Researcher: The target is the biotinyl-binding domain of Bacillus subtilis pyruvate carboxylase: KADRTNPSHIAASMPGTVIKVLAEAGTKVNKGDHLMINEAMKMETTVQAPFSGTIKQVHVKNGEPIQTGDLLLEIE

The starting minibinder is: SRRERLFRMVEEAKEFFRELKKLVKSEQDKLDIEEFAKMKPKSEKDAEMFLKNALDYLAFKKEYEEDEEIKRMISEMEEKIKKLL

Backbone model:
């Protein structure tokens, strides 16, 4: 689960399944970049970078089920 | 009917999310809320799932929200959804 006091933690906002992880640890991203595509309620949703930074770690993989509050990735 | 009440509640919840987005300061929160506001469940089953997911998110948001007025608004919306479900 994501630590709510840590702004580097990007949490899942709803249950679903990871379709495709676009983010790669060690790479730079800009605010608004698509980090992964998930499926929720038969619709695609995207996780976007809330700020520019470097991907520290990716905690999920393609096909993985997720729940609200799960830690998806870290940006620093 | 239950179907009609579910879809009315979905629209009320989406409207609440649009207002909540204006009040929150975190870019991560704004992005999360927008995903809910954009959803268009089409079946009774999907509408029910949307509302259950909305409850999960609102509880999650409330755990780290520090603004008492925002927490009160969230609790009020949660109450409305729970009464229907």

Where do they meet?

Modeller: Binder helices 2 and 3 and their connecting loop cover the target's hydrophobic M14, P15, M41 and M43, extending past S13 toward P50 and R4. Every structure and outcome here is computed, with no binding measured.

Researcher: Suppose the binder carries D32T+F36Y+F60W. Would it bind more poorly?

Modeller: D32 touches target S13, F36 touches S13 and M14, and F60 lies against R4, A11, T68 and G69. Yes, predicted binding is far poorer. Y36 hydrogen-bonds to the S13 backbone, while T32 and W60 keep the old partners. The larger rings may fit badly, but no substitution is isolated.

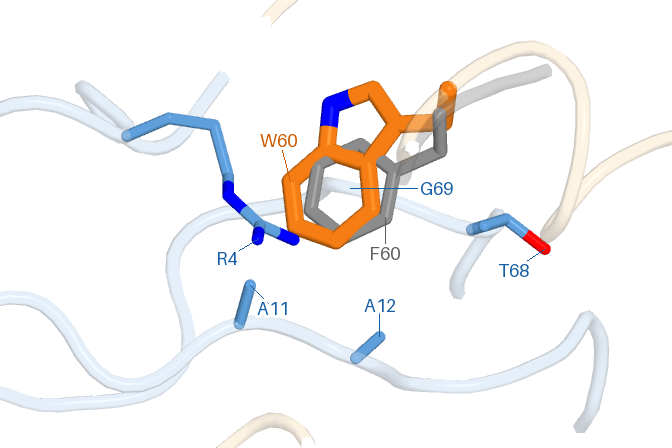
F60W beside target R4, A11, T68 and G69, with the old side chain gray, the new orange and target residues blue. Throughout, dashed lines are the polar contacts of just the one model drawn; only those that persist from model to model count as bonds in the text.

Researcher: Is E35Q+N53F likely to hurt the interaction?

Modeller: E35 grazes target M14, T45 and T46, and N53 touches P15. No, it is predicted to help, and this becomes the incumbent, our best design so far. Q35 hydrogen-bonds to the T46 backbone, and F53 spans M14, P15 and M41. Both the bond and the added hydrophobic burial could contribute.

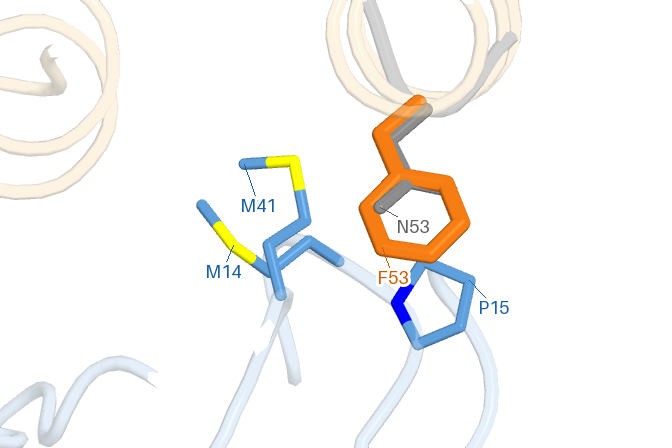
N53F beside target M14, P15 and M41.

Researcher: If E19K+M39D+E63D were the only difference from the incumbent, would binding stay the same?

Modeller: E19 has no steady contact, M39 rests on target M14 and M41, and E63 salt-bridges R4. No, predicted binding decreases. D63 keeps the bridge, but D39 loses M14. A short, charged side chain probably suits that greasy patch poorly.

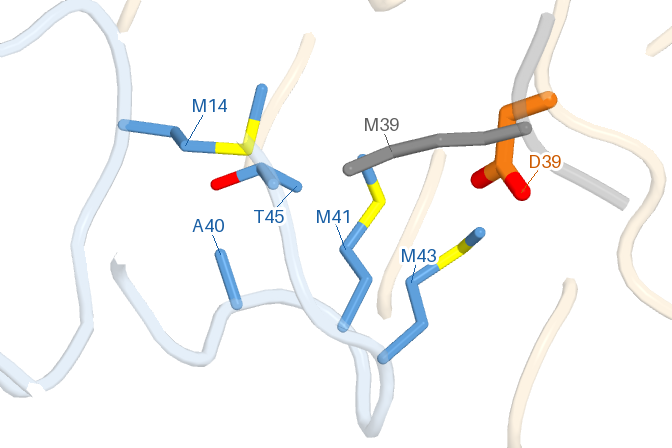
M39D beside target M14, M41 and M43.

Researcher: Suppose L31Q+F36A+M39I is present. Is the binder poorer?

Modeller: L31 sits against target Q48 and P50, F36 against S13 and M14, and M39 against M14 and M41. Yes, far poorer in the prediction. I39 keeps its partners and adds M43, but Q31 only grazes the target and A36 loses steady contact. Lost packing at 31 and 36 is the likely cost.

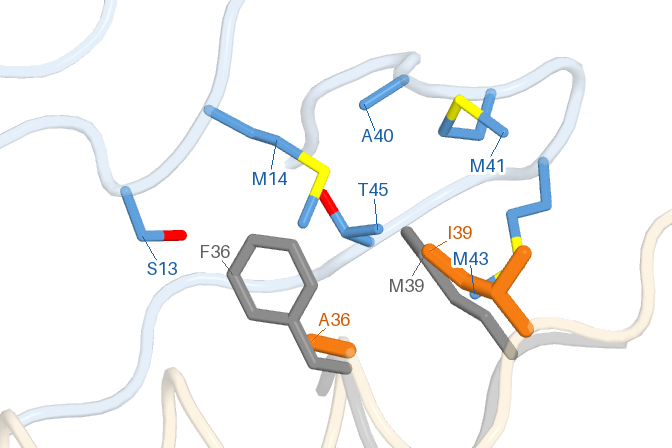
M39I+F36A beside target S13, M14, M41 and M43.

Researcher: Would M49E+F53M+E66D harm the interaction?

Modeller: M49 touches target M41, F53 covers M14, P15 and M41, and E66 has no steady partner. Yes, the prediction is worse. E49 and M53 retain those contacts, so chemistry may matter: a charge now borders M41, and a flexible chain replaces a broad ring.

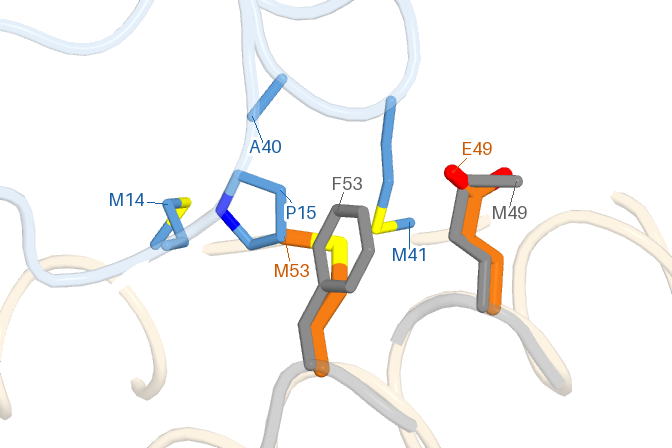
F53M+M49E beside target M14, P15 and M41.

Researcher: With only Q35E+D46E+F53N changed, does binding hold steady?

Modeller: Q35 bonds to the target's T46 backbone, D46 skims M41 and K42, and F53 covers the hydrophobic patch. No, computed binding falls. E35 bonds to S13 instead, E46 still skims, and N53 reaches only P15. Undoing the earlier accepted pair probably explains the loss.

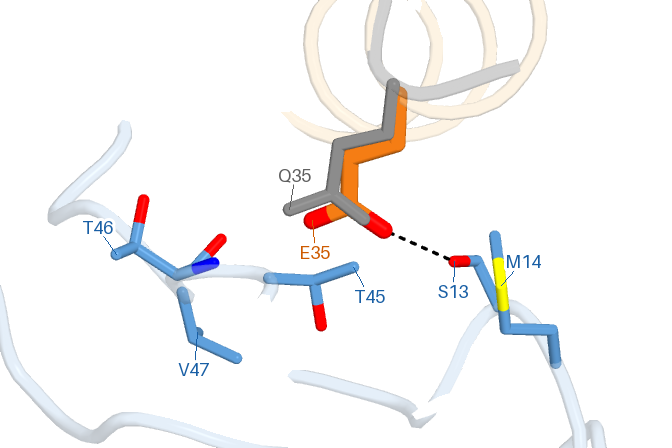
Q35E beside target S13, T45 and T46.

Researcher: Suppose the trial is E19K+K45E. Does binding suffer?

Modeller: Neither residue steadily contacts the target. No, predicted binding is about as good as before, and the incumbent stays. Neither replacement makes steady contact either, which may be why the charge reversals are tolerated.

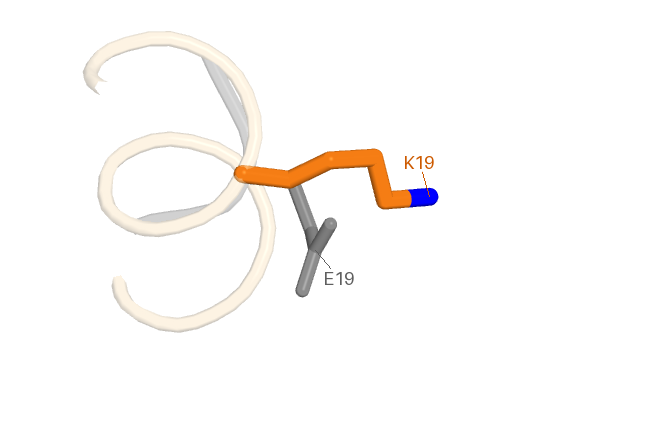
E19K, with no target residue close enough to draw.

Researcher: Is K38G+K45E+K61M likely to hurt?

Modeller: None of these lysines has a steady target partner. No, it is predicted to help slightly, and becomes the incumbent. E45 brushes target K42, and binder Q35 gains packing against target T45. Less positive charge near target K42 and R4 might help, though K45E brings no gain in the previous trial.

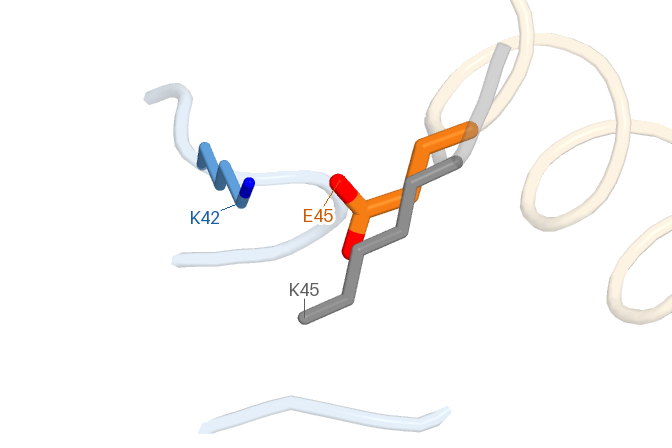
K45E beside target K42.

Researcher: If Q28W+D32T+F53W were the only difference, would binding be unchanged?

Modeller: Q28 hydrogen-bonds to target R4 and the P7 and H9 backbones, and touches I10 and P50. D32 salt-bridges R4 and touches S13, while F53 covers M14, P15 and M41. No, predicted binding drops sharply. The binder cannot be placed reliably, so its new contacts are unknown. Lost polar bonds and tryptophan's bulk are plausible causes, and D32T also features in the opening trial's large loss.

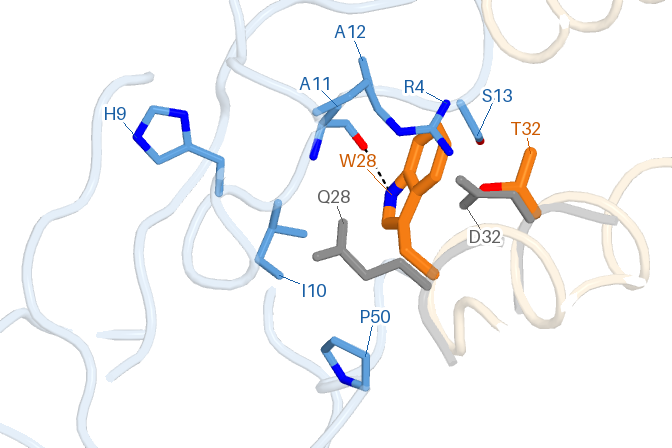
Q28W+D32T beside target R4, H9, I10, S13 and P50.

Researcher: Suppose we have Q28R+M39V+E45W. Is that a poorer binder?

Modeller: Q28 holds that same network, M39 touches target M14 and M41, and E45 brushes K42. Yes, it is modelled as poorer. R28 bonds to the R4, N6 and H9 backbones but brings positive charge near R4. V39 loses M14, and W45 only grazes K42. Repulsion and reduced packing may both count.

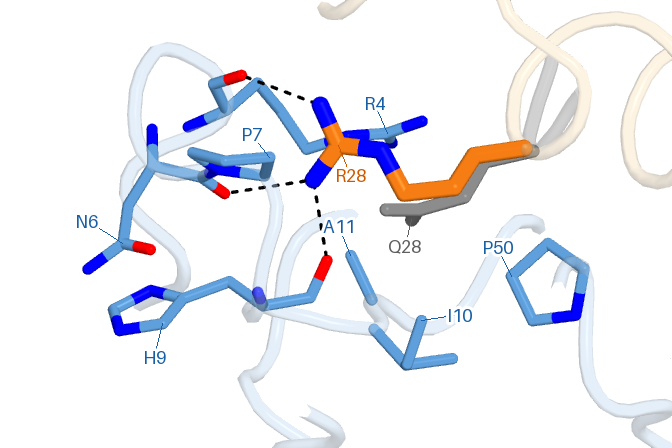
Q28R beside target R4, N6, P7 and H9.

Researcher: Should V10A+I33F+A54V weaken the interaction?

Modeller: All three lack steady target contacts. No, predicted binding improves slightly, making this the incumbent. The replacements also lack them, so direct contacts don't explain the gain. Packing between the binder's helices may change.

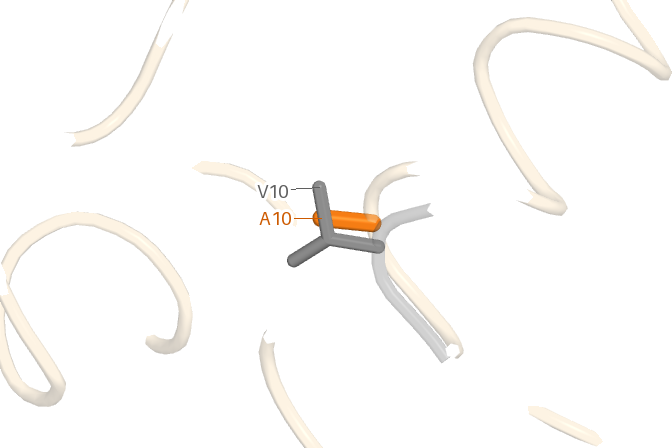
V10A, with no target residue near enough to show.

Researcher: With just E19K+K42R+D67S in the binder, does binding remain the same?

Modeller: These residues, in helix 1 and the loops, have no steady target partners. Yes, computed binding is about level, so the incumbent stands. The new residues stay off the interface. Binder M39 loses target M43 and binder D46 loses a salt bridge to target K42, suggesting those contacts are dispensable.

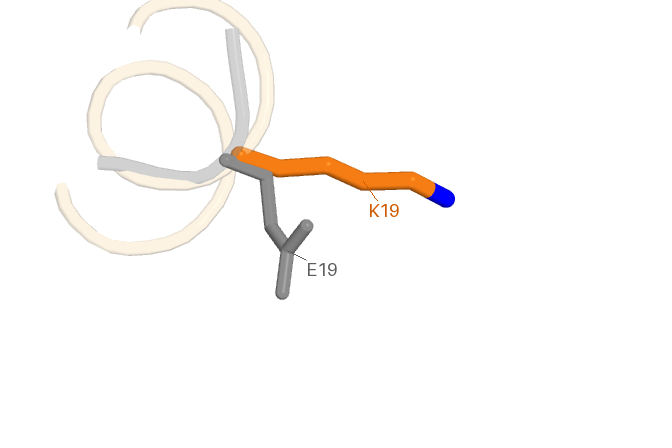
E19K, without any target residue in drawing range.

Researcher: Suppose G38K+D56E+E79K is present. Does binding get poorer?

Modeller: Only D56 reaches the target, skimming P15 and T68. No, it is predicted to be about as good, and the incumbent remains. E56 skims the same residues and neither lysine engages, so these positions seem tolerant.

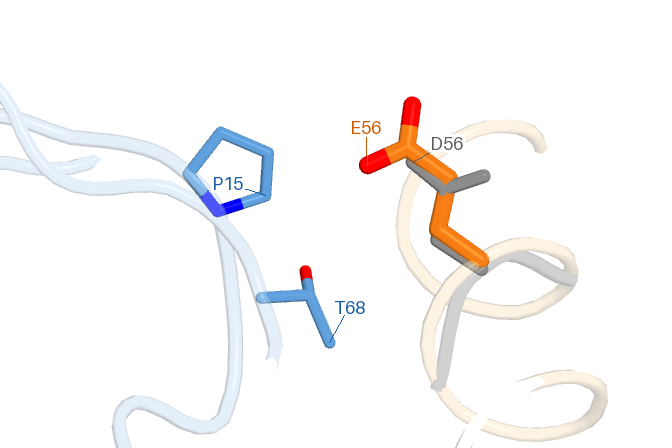
D56E beside target P15 and T68.

Researcher: Is L31I+D46Y likely to damage the interaction?

Modeller: L31 lies against target Q48 and P50, and D46 salt-bridges target K42. Yes, predicted binding weakens. I31 loses Q48, Y46 trades the bridge for packing against M41 and K42, and binder E27, Q35 and M39 each lose some packing. Since the bridge disappears harmlessly in other trials, isoleucine's different branching or tyrosine's bulk seems the likelier cause.

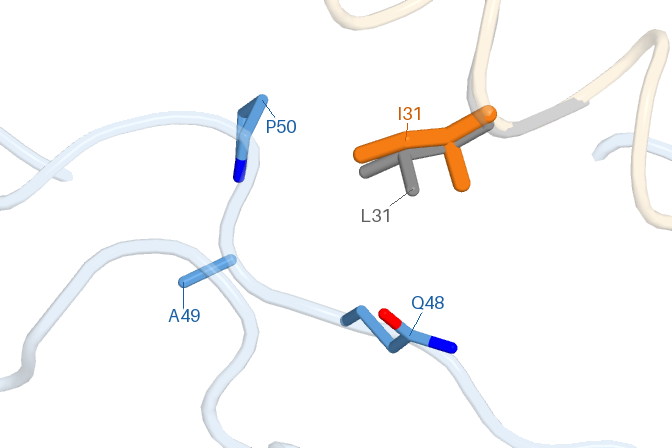
L31I beside target Q48, A49 and P50.

Researcher: Which design is best overall?

Modeller: The one carrying V10A+I33F+E35Q+K38G+K45E+N53F+A54V+K61M. It is predicted to be far better than the start, with a confidently modelled interface: SRRERLFRMAEEAKEFFRELKKLVKSEQDKLDFEQFAGMKPKSEEDAEMFLKFVLDYLAFMKEYEEDEEIKRMISEMEEKIKKLL

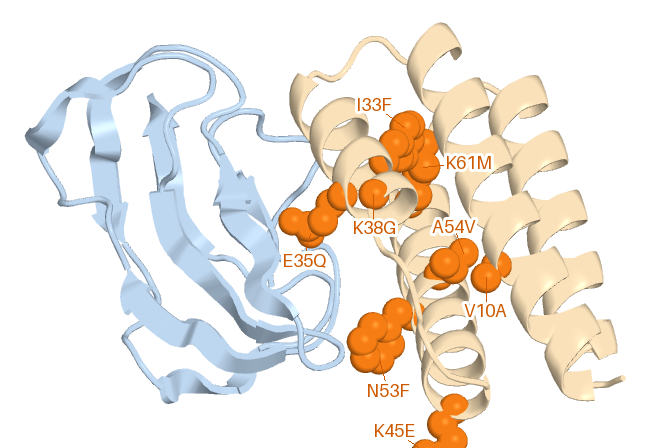
The final complex, with the target pale blue, the binder pale orange and side chains that differ from the start as orange spheres.

Researcher: What does this target want from a binder?

Modeller: The predictions favor hydrophobic cover for target M14, P15 and M41, supplied by phenylalanines at binder 36, 50 and 53 and methionines at 39 and 49. Around that patch, they favor leucine at 31 against target Q48 and P50, phenylalanine at 60 by T68 and G69, neutral glutamines at 28 and 35 that bond to the target backbone, and aspartate at 32 facing R4.

Substitutions come in groups here, so each preference is an inference. Taken together, the predictions argue against acidic side chains on the methionine patch, shrinking 36 or 53, reshaping 31, bulk or positive charge at 28, and enlarging rings that already fit.